Substitutions in a minibinder against a Mollicutes DUF1027 domain-containing protein

Target sequence: MIEIGNKKFEIVKDYRDGFDEEVFTKKYTGTLDKYNVIVGDISSNLLRLKGFTTKGNKRSSKHVNAIPDYLNEACNYNCPYFIVKRVSD

Starting binder, 72 residues: GPPLTAEQAIARLRSLEKKINAAIDKGDEDRSDDLLQYFVNVAIEYLDDKRYEKAKPVIEKLVARAKKKADQ

The predicted pose of the binder on its target:
Amino acid sequence: MIEIGNKKFEIVKDYRDGFDEEVFTKKYTGTLDKYNVIVGDISSNLLRLKGFTTKGNKRSSKHVNAIPDYLNEACNYNCPYFIVKRVSD
Amino acid sequence: GPPLTAEQAIARLRSLEKKINAAIDKGDEDRSDDLLQYFVNVAIEYLDDKRYEKAKPVIEKLVARAKKKADQ
Repeated sequence: MIEIGNKKFEIVKDYRDGFDEEVFTKKYTGTLDKYNVIVGDISSNLLRLKGFTTKGNKRSSKHVNAIPDYLNEACNYNCPYFIVKRVSD
Repeated sequence: GPPLTAEQAIARLRSLEKKINAAIDKGDEDRSDDLLQYFVNVAIEYLDDKRYEKAKPVIEKLVARAKKKADQ
């Protein structure tokens, strides 16, 4: 269970120990509040965060269905990554 | 490509900040939110890089300013 303010997250996937709570918290901004899934990837040894939603247009680049294509482009070869979901409410 | 100098890294962040402010002024919330998250992703990358140690106080100030906007 990860908490940022009153927001709570669960780790859905943690590939090759990509998740670091301190770095996740540092890079998290309120612009991600509108998403309920967050993908972090460590391409070139630096963490990037990107928000995705389970709602709305399933063909949108912001929908969770786009995560495999995103990771294929962002995570060159076998890079560490994680997926967290917002829980409650 | 080759790594940016500290001065170039700061200039990149300031250029992104101008784009963020322009998107905010236009009421383009989706664009300003995307730019803010991108800004923070890039800036934290610089903060974790020892090449930019001397620029760290400036970059931290820019990050704090961007995070404050992101919470509005």

The site on the target spans helical residues (Lys26, Lys27, Thr31, Leu32), a strand running from Leu46 to Lys50, and loop residues (Tyr28, Thr29, Lys34, Tyr35, Asn45, Lys62). It is rich in lysine, and the binder meets it mainly with its second helix. All structures and outcomes here are computed, and none has been tested by experiment. Each mutant is compared with the parent sequence, meaning the best design up to that point.

The first mutant changes binder Lys67 to Tyr, in the third helix. The predicted change in binding is a large decrease. Lys67 donates a hydrogen bond to the backbone of target Lys26, whereas the tyrosine mutant cannot be placed reliably on the target. A rigid ring probably cannot follow the path of the slender lysine to that backbone. The starting design remains the parent.

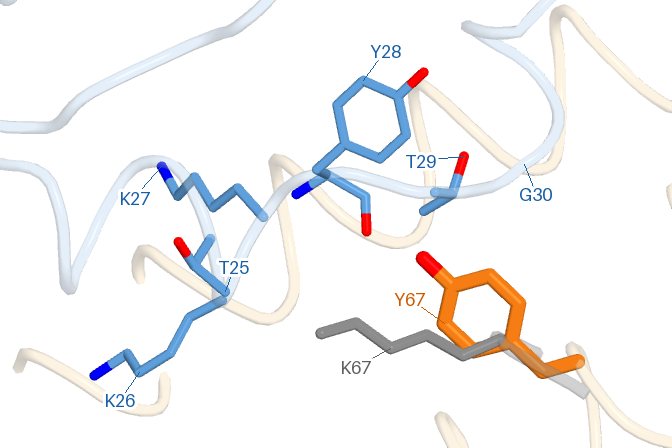
Lys67 to Tyr, laid onto the parent's pose near target Thr25 to Gly30, with the old side chain gray, the new one orange and target residues blue. Only one of the repeated predictions is pictured each time, with dashes for its possible hydrogen bonds; the text goes by what most predictions agree on, which may be fewer bonds.

With binder Ile44 to Val, in the second helix, the modelled complex is likely tighter than the parent's. Isoleucine rests against target Lys27, while valine, one carbon smaller, touches both Lys26 and Lys27, and the binder shifts. Binder Asp34 gains a salt bridge to target Lys50, and binder Glu29 and Asp30 reach target Lys34 and Lys62, respectively. In exchange, binder Leu36 loosens from target Thr31, and binder Asp48 loses its salt bridge to target Lys26. The smaller side chain may let the whole helix settle more favorably. This mutant becomes the parent.

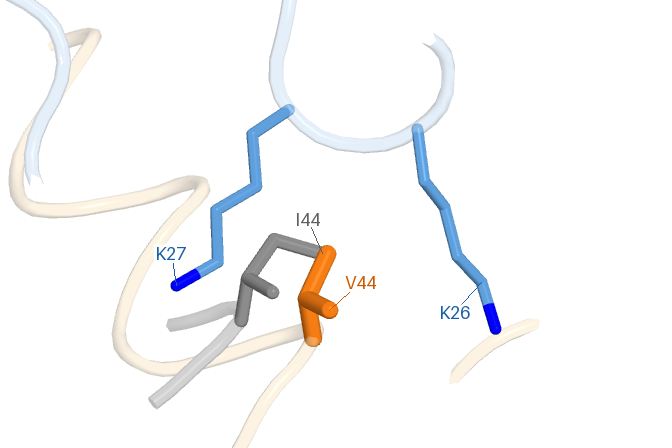
Ile44 to Val, with target Lys26 and Lys27.

Taken alone, binder Glu45 to Asp, next along the helix, may well give tighter predicted binding than the parent sequence. Both acids form a salt bridge with target Lys27 and lie against Leu46, so the contacts do little to explain the gain. One possibility is that the shorter aspartate makes the same charge pair with less flexibility to give up. Asp45 is carried forward.

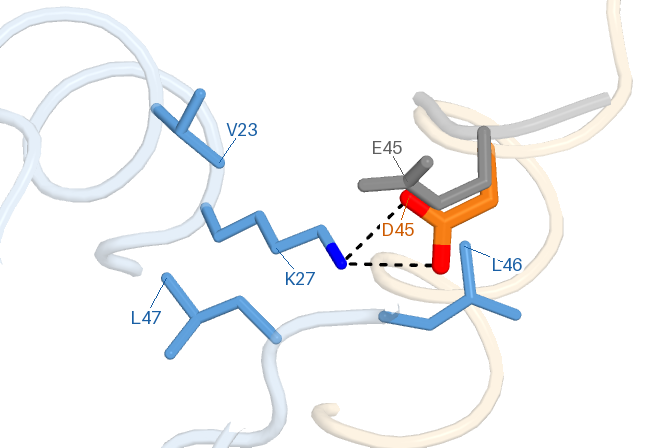
Glu45 to Asp, with target Val23, Lys27, Leu46 and Leu47.

The next mutant combines binder Leu36 to Val and Asn41 to Asp, both in the second helix, and its predicted affinity is improved. Leu36 only grazes target Thr31, whereas valine sits against it. Asn41 touches target Lys27 and Arg48; aspartate touches Leu47 and Arg48 and hydrogen bonds to the backbone of Leu49. Binder Asp33 also gains contact with target Tyr35. A carboxylate is a good acceptor for a backbone NH and suits these basic surroundings, but the two substitutions cannot be credited separately. Both enter the parent sequence.

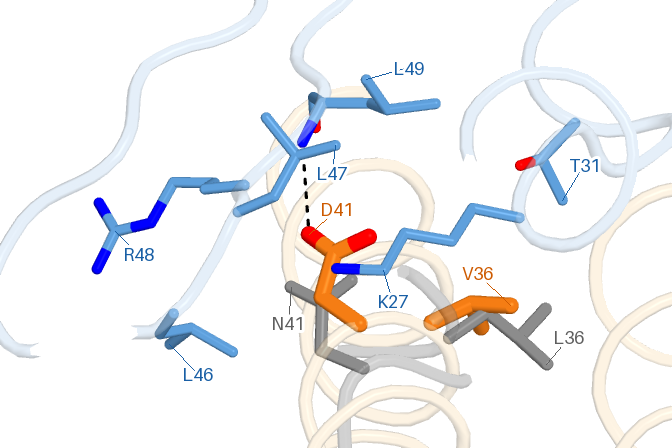
Asn41 to Asp and Leu36 to Val, with target Lys27, Thr31 and Leu46 to Leu49.

Following binder Val42 to Ile and Asp45 to Gln, the complex is predicted to be about equally stable. The larger isoleucine makes less contact with target Leu46 than valine does. Glutamine replaces the salt bridge to target Lys27 with a hydrogen bond, keeps the contact with Leu46 and a hydrogen bond to the Leu47 backbone, and adds one to the Asn45 backbone. Elsewhere, binder Gly1 bonds to target Asn45, and binder Tyr52 leaves target Lys26. Neutral hydrogen bonds may be able to stand in for the charge at position 45, though the second substitution clouds that reading. The parent is unchanged.

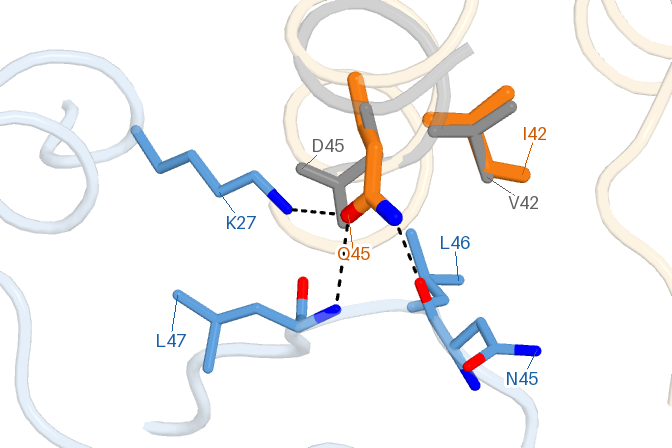
Asp45 to Gln and Val42 to Ile, with target Lys27, Asn45, Leu46 and Leu47.

For binder Asp33 to Phe together with Gln37 to Met, both in the second helix, predicted affinity falls sharply. In the parent, Asp33 forms a salt bridge with target Lys34 and a hydrogen bond with Tyr35. Gln37 hydrogen bonds to target Thr29 and the Lys27 backbone while lying against Leu32 and Leu49. The mutant has no dependable bound arrangement. Neither nonpolar replacement can reproduce those polar bonds, so either or both could be responsible. Neither is kept.

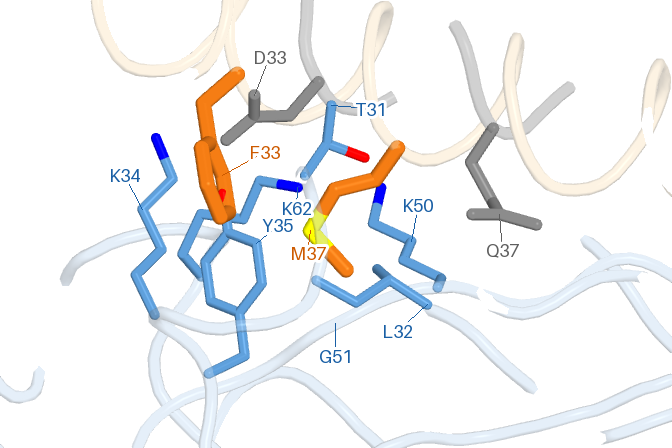
Gln37 to Met and Asp33 to Phe, laid onto the parent's pose near target Thr31, Leu32, Lys34, Tyr35, Lys50, Gly51 and Lys62.

For binder Ala66 to Tyr, in the third helix, the computed change in binding is a steep decrease. Alanine just brushes target Thr31, and with tyrosine no convincing complex emerges. A light contact need not mean there is room to fill: the ring may crowd Thr31 or disturb the binder's own helices. Ala66 stays.

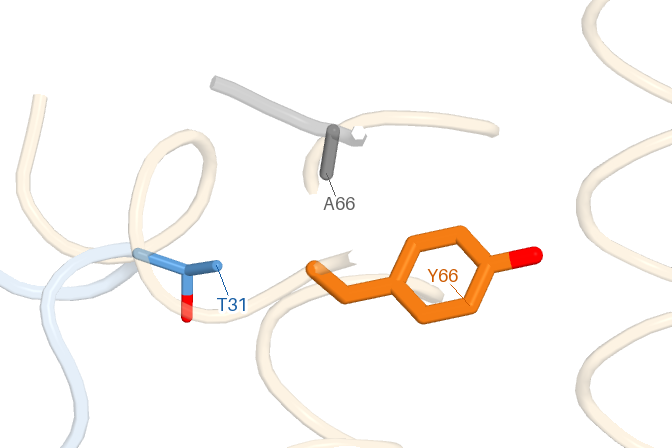
Ala66 to Tyr, laid onto the parent's pose beside target Thr31.

With binder Gly1 to Pro, at the N-terminus, the predicted complex is likely no different in strength from the parent's. The glycine backbone hydrogen bonds to target Ser44, while proline makes no lasting contact. A bond from a mobile chain end probably contributes little. The parent keeps glycine.

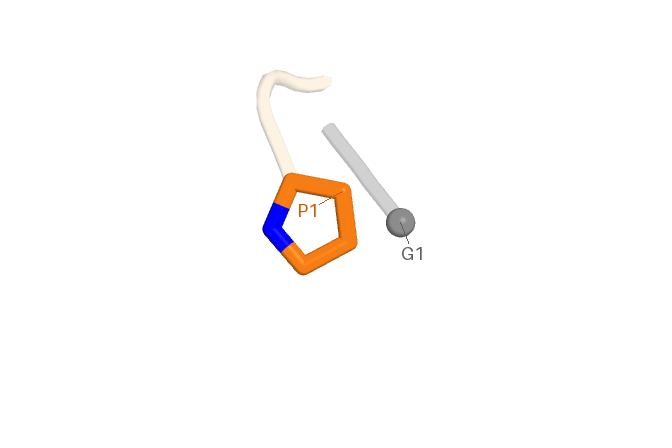
Gly1 to Pro, with the old binder laid onto the new pose and no target residue close enough to draw.

On its own, binder Asp33 to Leu may well bind far less tightly than the parent sequence, according to the prediction. Leucine is close to aspartate in shape but can form neither the salt bridge to target Lys34 nor the hydrogen bond to Tyr35, and the mutant finds no reliable position. This suggests that position 33 needs polar chemistry, and that losing the aspartate could by itself account for the earlier result with Phe33 and Met37. Asp33 is retained.

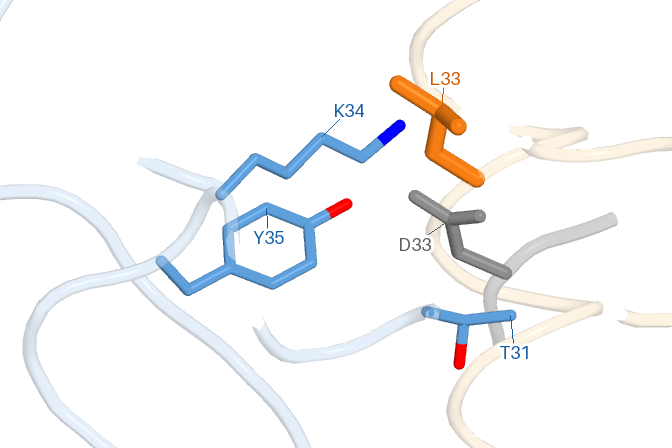
Asp33 to Leu, laid onto the parent's pose near target Thr31, Lys34 and Tyr35.

Another mutant pairs binder Ala11 to Gln, in the first helix, with Arg51 to Asn, in a loop. Its predicted affinity is improved. Neither position holds a steady contact with the target before or after, so the contacts offer no explanation. Removing a positive charge might help against a basic site, but that is conjecture, and neither substitution is tested alone. Both are carried forward.

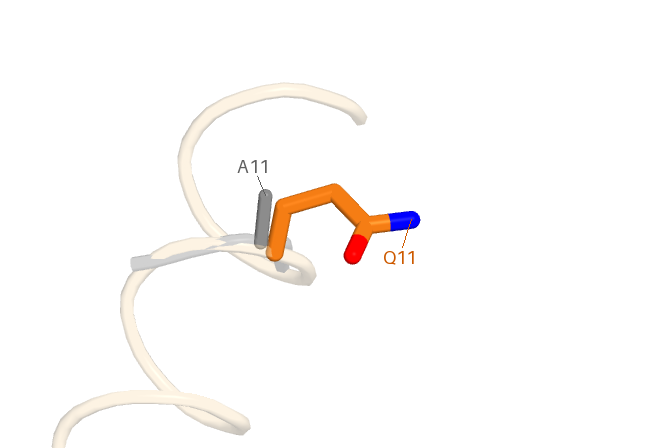
Ala11 to Gln, with the old binder laid onto the new pose and no target residue close enough to draw.

Following binder Gln37 to His and Val63 to Asp, the latter in the third helix, the modelled complex is much less stable. Histidine still touches target Leu32, but trades glutamine's hydrogen bonds to Thr29 and the Lys27 backbone for one to Thr31. Val63 lies against target Thr29, Gly30 and Thr31; aspartate still touches Thr29 and bonds to the backbone of the other two. Binder Asp30 gains a salt bridge to target Lys62, while binder Asp33 moves from target Tyr35 to Thr31. The new bonds may not repay the loss of the glutamine's bonds or the cost of stripping water from a charge at position 63. The blame cannot be divided, and the parent stands.

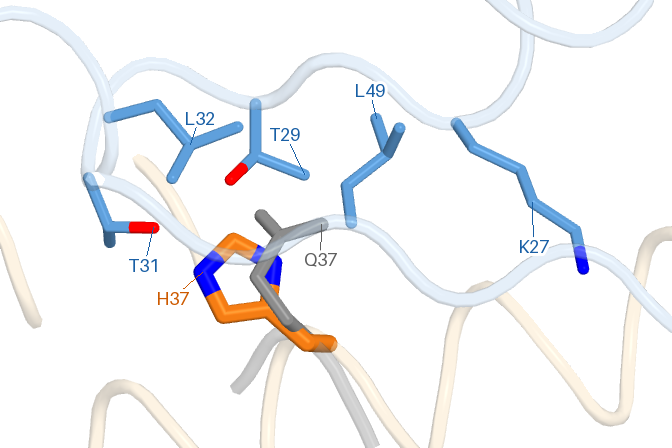
Gln37 to His, with target Lys27, Thr29, Thr31, Leu32 and Leu49.

For the binder Val44 to Trp mutant, predicted affinity falls. Tryptophan keeps valine's contacts with target Lys26 and Lys27 and also reaches Val23, so touching more of the target does not help here. Since valine also outperforms isoleucine, bulk at this position probably keeps the helix from seating well. Val44 stays.

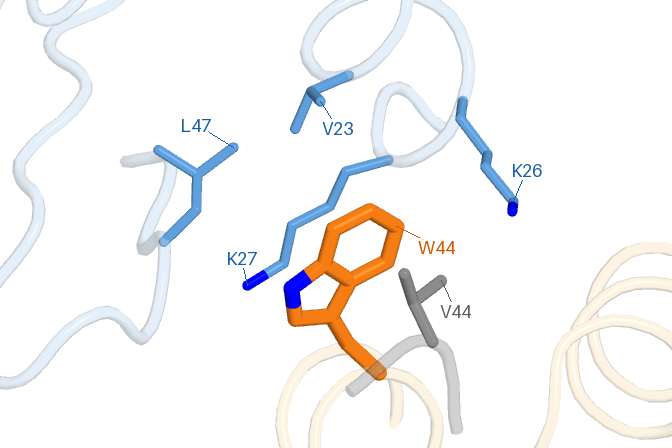
Val44 to Trp, with target Val23, Lys26, Lys27 and Leu47.

Binder Val44 to Gln combined with Asp45 to Glu gives a large decrease in predicted binding. The parent has valine against target Lys26 and Lys27, and aspartate paired with Lys27 beside Leu46; the mutant's placement is uncertain. Glu45 supports a complex in earlier designs, which casts suspicion on the longer, polar Gln44, but this mutant does not isolate it. Both substitutions are dropped.

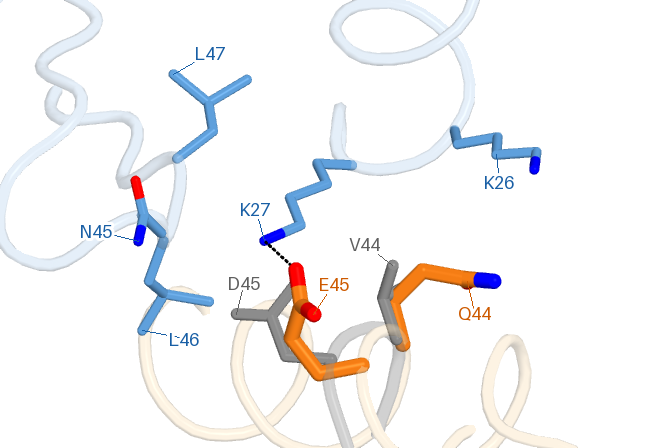
Asp45 to Glu and Val44 to Gln, with target Lys26, Lys27, Asn45, Leu46 and Leu47.

With binder Asp45 to Ile, the computed complex is likely much looser than the parent's. Isoleucine could in principle lie against target Leu46 as aspartate does, but it offers nothing to the amino group of Lys27, and no trustworthy pose results. Nonpolar contact seems a poor replacement for the salt bridge. The parent is unchanged.

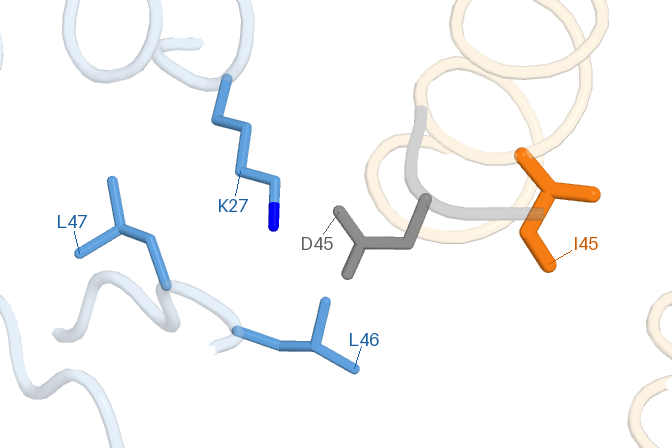
Asp45 to Ile, laid onto the parent's pose near target Lys27, Leu46 and Leu47.

Taken alone, binder Asp45 to Ala may well bind far more weakly in the prediction. It removes the partner for target Lys27 and trims the side chain beside Leu46, again leaving no settled complex. Alanine is too small for crowding to be a likely cause. Aspartate, glutamate and glutamine can all bond to Lys27, whereas isoleucine and alanine cannot, which points to a need for a polar partner. Asp45 stays.

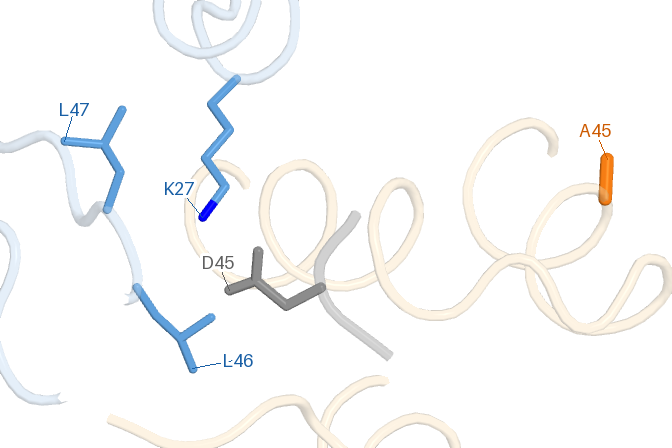
Asp45 to Ala, laid onto the parent's pose near target Lys27, Leu46 and Leu47.

For binder Ala55 to His, in the third helix, predicted affinity is improved. Neither residue keeps contact with the target, but the interface adjusts. Binder Asp30 takes over the salt bridge to target Lys34 from binder Glu29, binder Asp33 exchanges target Tyr35 for Thr31, and binder Gln37 adds packing against target Thr29. The effect appears indirect, and its cause is unclear. It does suggest that Asp33's bond to Tyr35 is dispensable. His55 is kept.

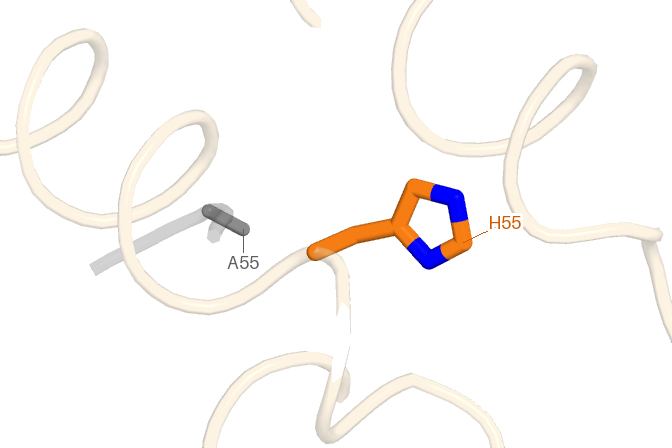
Ala55 to His, with the old binder laid onto the new pose and no target residue close enough to draw.

That mutant is the best design overall, with a confidently modelled interface and far better predicted binding than the start. It carries Ala11 to Gln, Leu36 to Val, Asn41 to Asp, Ile44 to Val, Glu45 to Asp, Arg51 to Asn and Ala55 to His.

Final binder: GPPLTAEQAIQRLRSLEKKINAAIDKGDEDRSDDLVQYFVDVAVDYLDDKNYEKHKPVIEKLVARAKKKADQ

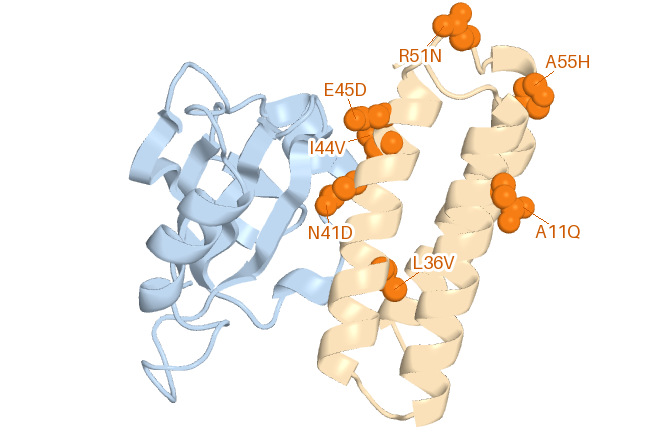
The whole final complex, with the target pale blue, the binder pale orange and side chains that differ from the start as orange spheres.

Against this target, the predictions favor an acidic face on the binder's second helix that answers the target's lysines: Asp30 and Asp33 for Lys34, Asp34 for Lys50 and Lys62, Asp45 for Lys27, and Asp48 for Lys26. The evidence is most direct at binder positions 33 and 45, where single nonpolar replacements are very costly. Binder Gln37 supplies hydrogen bonds around target Lys27 and Thr29, and binder Asp41 bonds to the backbone of target Leu49, although neither position is tested alone.

Between these polar groups, the favored design uses compact nonpolar side chains. Binder Val36 meets target Thr31, Val40 meets Lys27 and Thr29, Val42 meets Leu46, and Val44 meets Lys26 and Lys27, while binder Tyr38 lies against target Leu46 and Arg48. The predictions argue against extra bulk at binder position 44, tyrosine at 66 or 67, and nonpolar side chains in place of Asp33 or Asp45.